The target was the IIA component of a glucose-subfamily PTS system from Thomasclavelia ramosa.

Target sequence: MLNLFKKKSKSVEVLAPLTGTTLSIEEVPDPVFSEKMMGEGIAIKPTTDTVVAPFKGTVKMLMPNSGHAVGLLSEDGLEILIHVGMDTVSLEGEGFEVLTEVEAKVESGDPLIKFDEAFLKSKEMDTLTMVVVTNPGDFQPEQFLTNKEVKAANDPIMVYKK

Starting nanobody, numbered sequentially along the chain: QVQLVESGGGLVQAGASLRLSCAASGSIFDLPFVFMGWYRQAPGKQRELVAAINTDSGNTNYADSVKGRFTISRDRAKNMVYLQMNSLKPEDTAVYYCNFVGPGRRSAYQSWGQGTQVTVSS

A model of the two together, with the target as the first chain:
């Protein structure tokens, strides 16, 4: 017997990891992001300085010497990369404080990376932050909430469904 | 820093096939969040994405202009990425660059190869 009435569409929200203004990933002046080599995504012009977990999940990757990026796996199987700035790896960790560790379990809103906006500005580094779905698993993109004011851990920036 | 070496380019007639190879240094395929792919740049044009692969999951991404004709694949054991290019057209003429994106210990987030020329004559 086929049990169709128990099959549900499943939806996963990616919340804003920073408070700020969203914009299309295609507007990022780096073709690795703008041409979606790593997948679909969104960028945020932040007004806060602490990257937080956008969902319940696990930290899967940190940059050990630079601290400018974090990879996460959601409880539902979405894999995302959050990348602060462009060329910020060259700072070798200066201006970044890593607040978590690889394999840490996180809840939405848990702090991951803090950055020093004044220091980055003094080095002429952009704080534009890219949020990329690097492996959507079985989910498909439903919505990208670009050109919106968003609050960290409160407002969605992307919705995936399957 | 990951070093990338492309090979397999050349001059072919329209309708022919070529297979490009990209060898990557180090044990990069053991790491999560690693992507490899191919970009191309024709004379007077901007560099554009052709195909990419998540080296862990095997998920692929293609430019619309090559879908159905080009196939990206990887060999995790050999740290190799391949681009099988079928039904080649003159507009596929470009320098093809292998690209790596992922975590580096001391390097930039991404690395590029030196490029290999593909020329498709009509």
């Amino acid at each position: 017997m086929l049990n169709l009435f128990k099959k549900k569409s499943k939806s996963v929200e990616v919340l804003a990891p920073l408070t700020g203004t969203t914009l299309s990933i295609e507007e990022v002046p780096d073709p690795v992001f703008s041409e979606k080599m790593m997948g679909e995504g969104i960028a945020i012009k932040p007004t806060t300085d602490t990257v937080v977990a956008p969902f319940k999940g696990t930290v899967k990757m940190l940059m050990p010497n630079s601290g400018h990026a974090v990879g996460l796996l959601s409880e539902d199987g979405l894999e995302i990369l959050i990348h602060v700035g462009m060329d910020t790896v060259s700072l070798e960790g200066e201006g970044f404080e890593v607040l978590t560790e690889v394999e840490a379990k996180v809840e939405s809103g848990d702090p991951l990376i803090k950055f020093d906006e004044a220091f980055l500005k003094s080095k002429e580094m952009d704080t534009l932050t890219m949020v990329v779905v690097t492996n959507p698993g079985d989910f498909q993109p439903e919505q990208f909430l670009t050109n919106k004011e968003v609050k960290a851990a409160n407002d969605p920036i992307m919705v995936y469904k399957k | 820093q990951v070093q990338l070496v492309e090979s397999g380019g050349g001059l072919v007639q329209a309708g022919a096939s070529l297979r490009l190879s990209c060898a990557a240094s180090g044990s990069i395929f053991d790491l999560p969040f690693v992507f490899m792919g191919w970009y191309r740049q024709a004379p007077g044009k901007q560099r554009e994405l052709v195909a990419a692969i998540n080296t862990d999951s095997g998920n692929t991404n293609y430019a619309d202009s090559v879908k159905g004709r080009f196939t990206i694949s990887r060999d995790r054991a050999k740290n190799m990425v391949y681009l099988q290019m079928n039904s080649l057209k003159p507009e596929d003429t470009a320098v093809y660059y292998c690209n790596f994106v992922g975590p580096g210990r001391r390097s930039a987030y991404q690395s590029w190869g030196q490029g290999t020329q593909v020329t498709v004559s009509s």

All structures and outcomes were computed by comparing predicted interfaces, and none was measured.

The first trial made the replacements A52L/R105Y in the starting binder, the initial reference. A52 in CDR2 lay against target M37, and R105 in CDR3 hydrogen-bonded through its backbone to target N65. The variant showed essentially unchanged predicted binding, so the reference stayed. In a shifted pose, L52 still met M37, while Y105 only grazed target M63. Binder L49 lost target E35 and binder P103 gained target H83, so gains and losses may have cancelled.

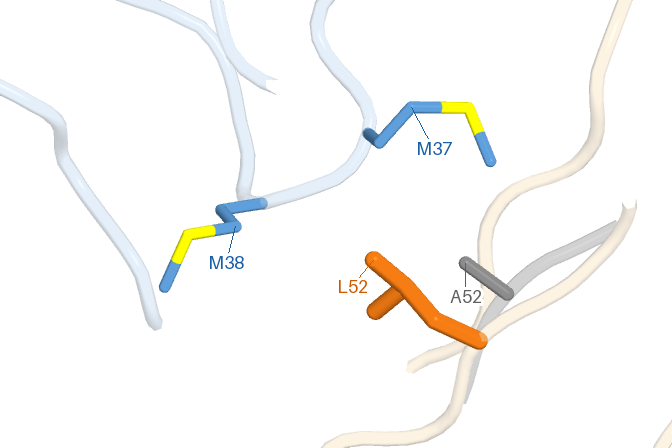
A52L beside target M37 and M38, with the old side chain gray, the new one orange and target residues blue. In every panel, a dashed line is a polar contact in that particular model; some don't hold up in repeat predictions, and the text doesn't count them.

Next came F33K/A52I. F33 in CDR1 rested on target M61, G71, E79, L81 and T134, and A52 on M37. The modelled interface was plausibly far less stable, and the complex could not be placed reliably. Lysine seemed a poor substitute for a ring on that largely nonpolar patch, though the isoleucine may have contributed.

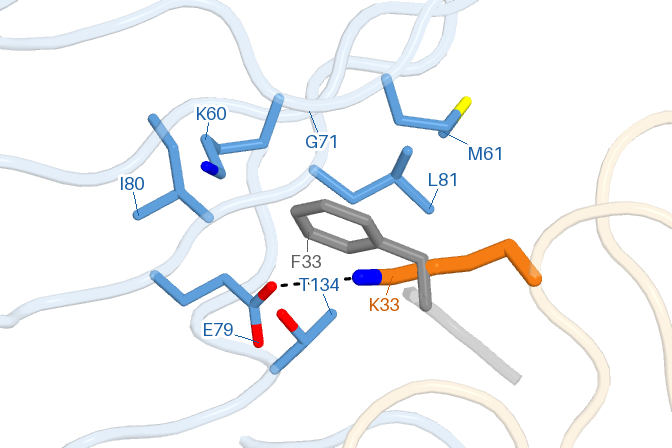
F33K with target K60, M61, G71, E79, I80, L81 and T134.

In F35Y/G104L/R106A, the CDR1 residue F35 had touched target M38 and T134, while G104 and R106 in CDR3 had skimmed target M63 and N65, respectively. This sequence was predicted to bind much more loosely. Y35 added contact with target M37 and hydrogen bonds to the backbone of M38 and T134, L104 settled against M63, and A106 brushed target V89. Binder N54 and N59, however, lost their hydrogen bonds to target T134 and N135. Perhaps the new hydroxyl competed with CDR2, but no replacement could be singled out.

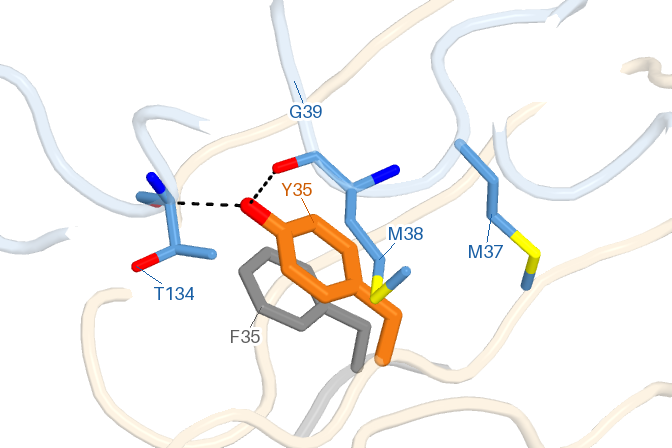
F35Y with target M37, M38, G39 and T134.

G37D changed a CDR1 glycine that just reached target M37. With it, the binder appeared in the model to bind far less tightly. The pose was different, and D37 had no consistent target contact. There was probably little room for a side chain, especially a charged one, so near the methionine.

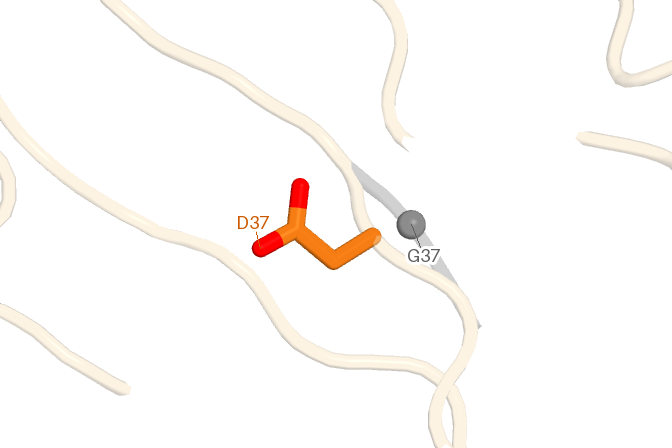
G37D, with the old binder superimposed on the new pose and no target residue near enough to draw.

S57D replaced a CDR2 serine in light contact with target N135. The variant showed reduced predicted binding. D57 hydrogen-bonded to N135, but binder N59 lost its own bond to that residue, and the new carboxylate sat near target E79. One hydrogen bond had thus been traded for another, probably at the cost of charge repulsion.

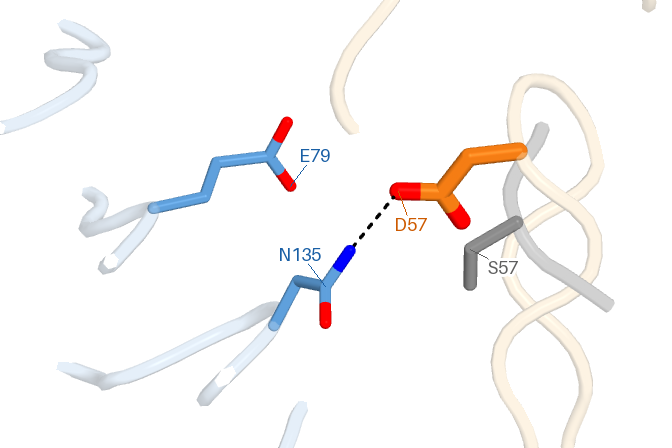
S57D with target E79 and N135.

G37L/A52Y/N59H enlarged two binder residues bordering target M37 and replaced the CDR2 asparagine bonded to target N135. The computed interface was plausibly much less stable, with no dependable binding mode. Crowding around M37 was a reasonable suspicion, though the histidine's effect could not be separated.

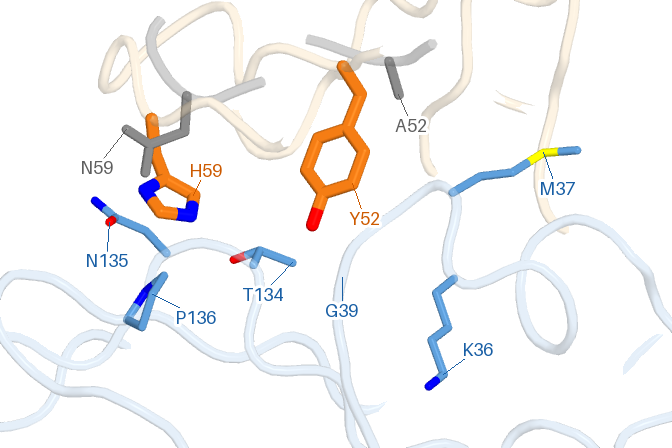
N59H and A52Y with target K36, M37, G39, T134, N135 and P136.

The following trial was N61E/A108L. N61 in CDR2 hydrogen-bonded to the backbone of target K36, and A108 in CDR3 lightly touched target V89. The sequence was expected to bind far more loosely. L108 reached target M38, M63 and H83, but E61 made only glancing contacts, including target E40, and binder N59 lost its bond to N135. Glutamate cannot donate a hydrogen bond as an amide does, which may have mattered, as may the bulk of the leucine.

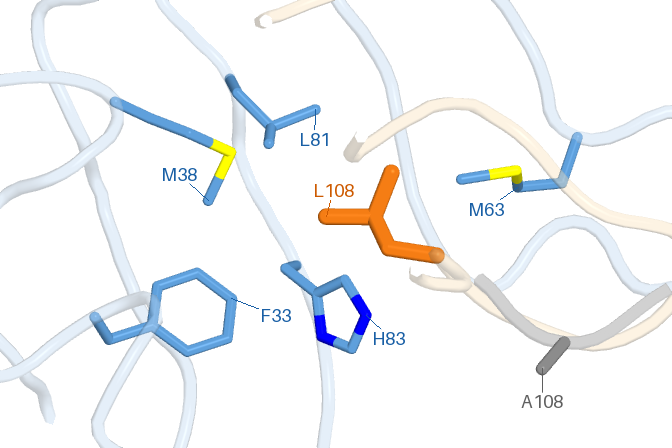
A108L with target F33, M38, M63, L81 and H83, the old binder superimposed on the new pose.

N54V/S57K/V101L altered both CDR2 and CDR3. N54 bonded to the backbone of target T134, S57 skimmed N135, and V101 nestled among target V32, M37 and M38. With these replacements, the binder was predicted to hold much less tightly, and no trustworthy pose emerged. Valine could not supply the side-chain hydrogen bond and leucine may have overfilled its site, but the cause remained unresolved.

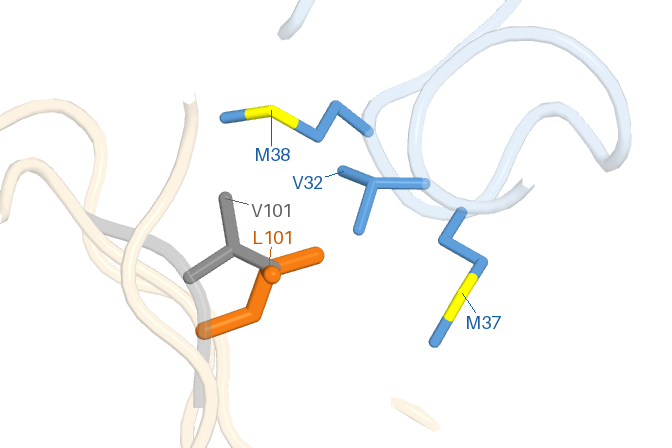
V101L with target V32, M37 and M38.

In F35W/A108G/Y109D, the original F35 met target M38 and T134, A108 grazed V89, and Y109 in CDR3 had no persistent target contact. The variant showed about the same predicted binding and was not kept. W35 extended to target M37, binder N54 lost its bond to T134, and neither G108 nor D109 engaged the target. Position 35 evidently could accommodate a larger ring, at least in this combination.

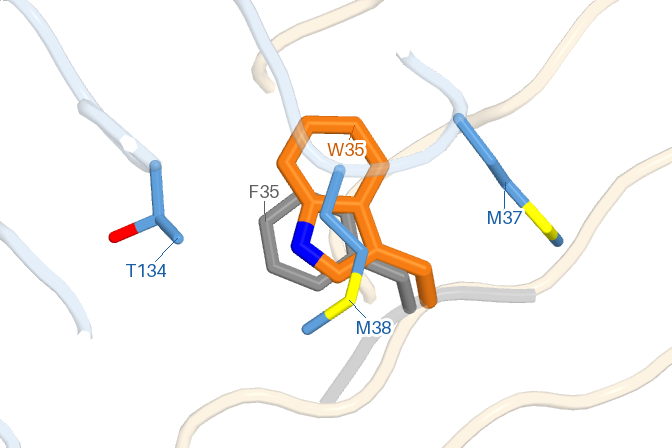
F35W with target M37, M38 and T134.

F33S changed only the CDR1 phenylalanine lying across the target patch around M61 and L81. The resulting interface was plausibly far less stable in the model, which found no reliable arrangement. Serine was presumably too small and polar to cover that surface, suggesting that the ring was an anchor.

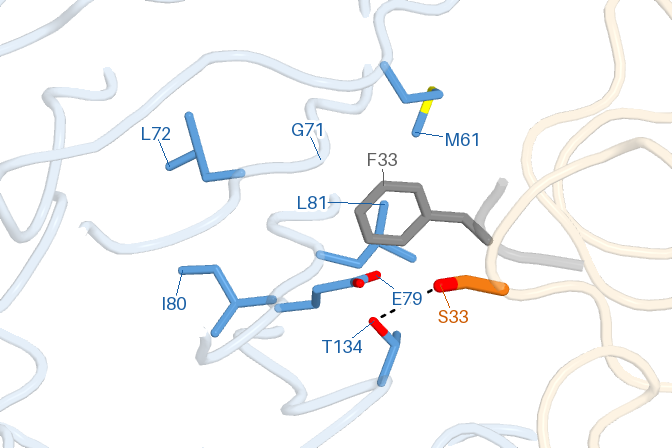
F33S with target M61, G71, L72, E79, I80, L81 and T134.

N54Y/Y109L replaced the asparagine bonded to target T134 and the CDR3 tyrosine that lacked a regular partner. This sequence was computed to bind much more loosely, and its placement was uncertain. A rigid ring may not have fitted where the small amide sat, although the leucine could not be excluded as a cause.

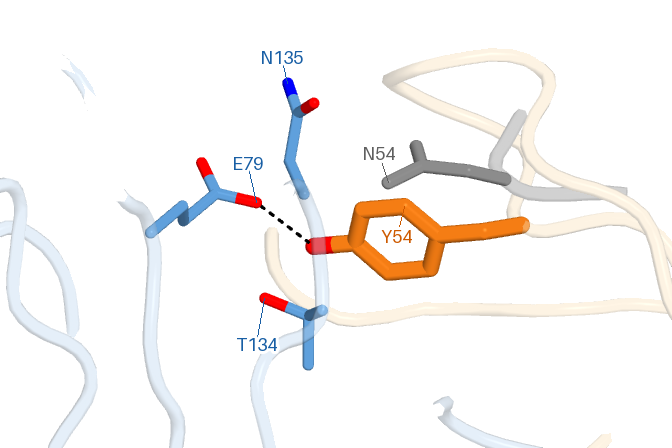
N54Y with target E79, T134 and N135.

F33H put a different aromatic ring in place of the phenylalanine contacting target M61, G71, E79, L81 and T134. The modelled binder appeared to bind far less tightly, again without a credible pose. Histidine is smaller and more polar, so the patch probably required a sizeable hydrophobic face as well as flatness.

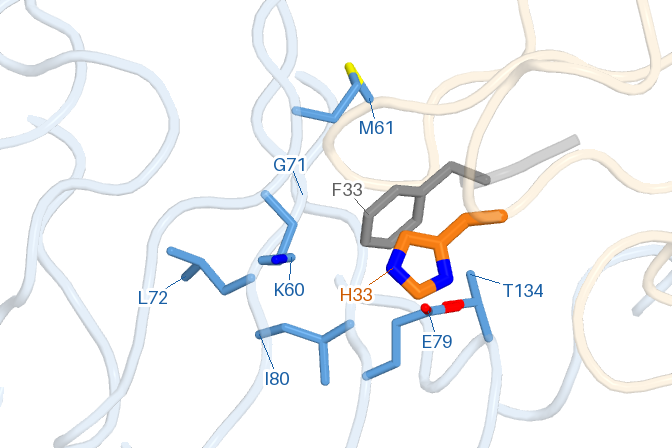
F33H superimposed on the earlier design's pose, with target K60, M61, G71, L72, E79, I80 and T134.

Y109G, on its own, removed the CDR3 tyrosine that made no lasting target contact. The variant showed improved predicted binding and became the reference. G109 did not engage the target either, but binder G104 gained a backbone hydrogen bond to target H68, F35 reached M37, and S57 settled against N135. Binder N59, N99 and Q110 lost their contacts with target N135, M37 and V32, respectively. The effect was apparently indirect, with glycine perhaps freeing CDR3 to lie differently.

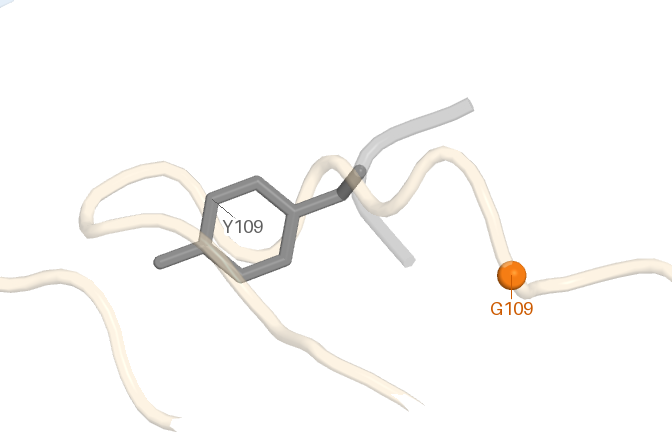
Y109G, with the old binder superimposed on the new pose and no target residue within drawing range.

G104F/S107N was built on that reference, in which G104 bonded to target H68 and S107, also in CDR3, had no stable partner. The predicted interface was plausibly more stable, and this became the new reference. The pose shifted, with F104 against target M63 and N107 still unengaged. Binder F33 added target I80, N59 regained N135, and N61 bonded to the backbone of M37, while several contacts with target M37 and E35 lapsed. Burying a ring against methionine could explain the gain, though the replacements were not tested separately.

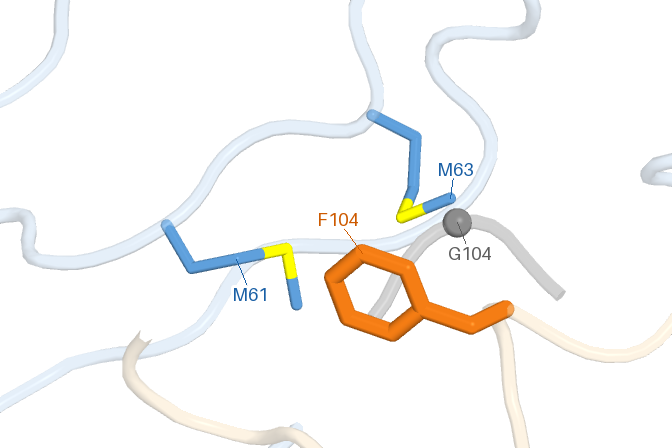
G104F with target M61 and M63, the old binder superimposed on the new pose.

N54Q/N59V/G102D followed. By then N54 only brushed target E79 and T134, N59 bonded to N135, and G102 in CDR3 grazed M38. The sequence was predicted to bind more tightly and took over as the reference. Q54 hydrogen-bonded to E79, V59 leaned on N135, and D102 had no consistent contact. Framework residues Y39 and L49 recovered target M37 and E35, respectively, and binder D56 no longer sat close to E79. The longer amide and the relief of repulsion may both have helped, but the credit belonged to the set.

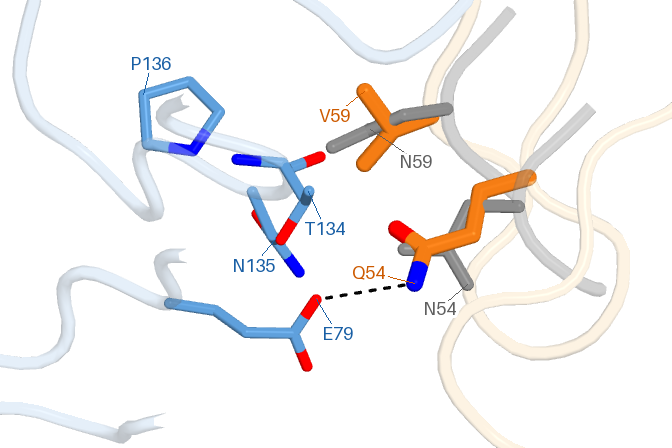
N59V and N54Q with target E79, T134, N135 and P136.

F33I/F104L made two binder rings aliphatic. In the reference, F33 covered target M61, G71, E79, I80, L81 and T134, while F104 now lay against M61, A69, V70 and L81 and bonded through its backbone to S66. With both replaced, the binder appeared in the prediction to bind far less tightly, and the reference was retained. I33 kept only M61, L104 kept only M61 and A69, and binder Q54 lost its bond to E79. Branched side chains apparently could not cover the same surface, though their separate costs were unknown.

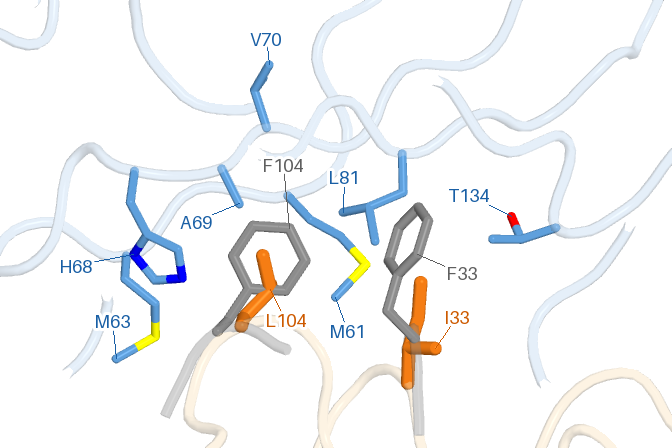
F104L and F33I with target M61, M63, H68, A69, V70, L81 and T134.

The best design overall carried N54Q/N59V/G102D/G104F/S107N/Y109G. It had a confidently modelled interface and was predicted to bind far better than the starting nanobody.

Final sequence: QVQLVESGGGLVQAGASLRLSCAASGSIFDLPFVFMGWYRQAPGKQRELVAAIQTDSGVTNYADSVKGRFTISRDRAKNMVYLQMNSLKPEDTAVYYCNFVDPFRRNAGQSWGQGTQVTVSS

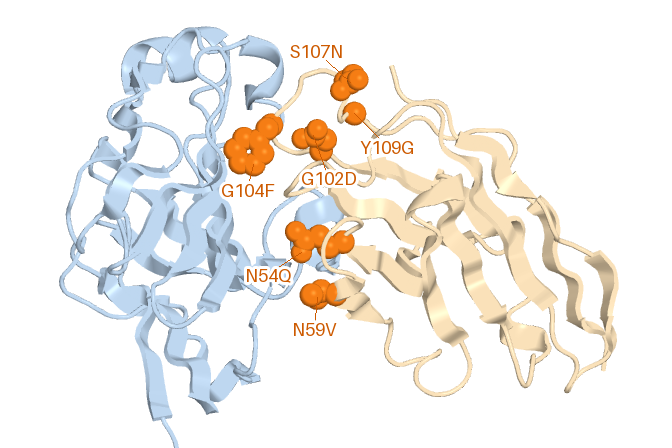
The whole final complex, with the target pale blue, the binder pale orange and side chains that differ from the start as orange spheres.

Above all, the predictions favored broad hydrophobic rings on the target strands around M61 and L81. Phenylalanine at binder position 33 had the firmest support, and another at 104 shared that surface. Target M37 and M38 formed a second nonpolar site, served by binder F35, Y39, L49, A52, V101 and P103. Around these sites, the favored design used a neutral hydrogen-bond donor at 54 for target E79 and valine at 59 against N135. Its CDR3 had glycine at 109, backbone bonds from P103 and F104 to target H68 and S66, R105 against target M63, and a salt bridge from R106 to target E92.

The predictions argued against small or polar residues at binder position 33, aliphatic replacement of both rings, aspartate at 37, and negative charge near target E79. Less certainly, they also disfavored heavy crowding around target M37.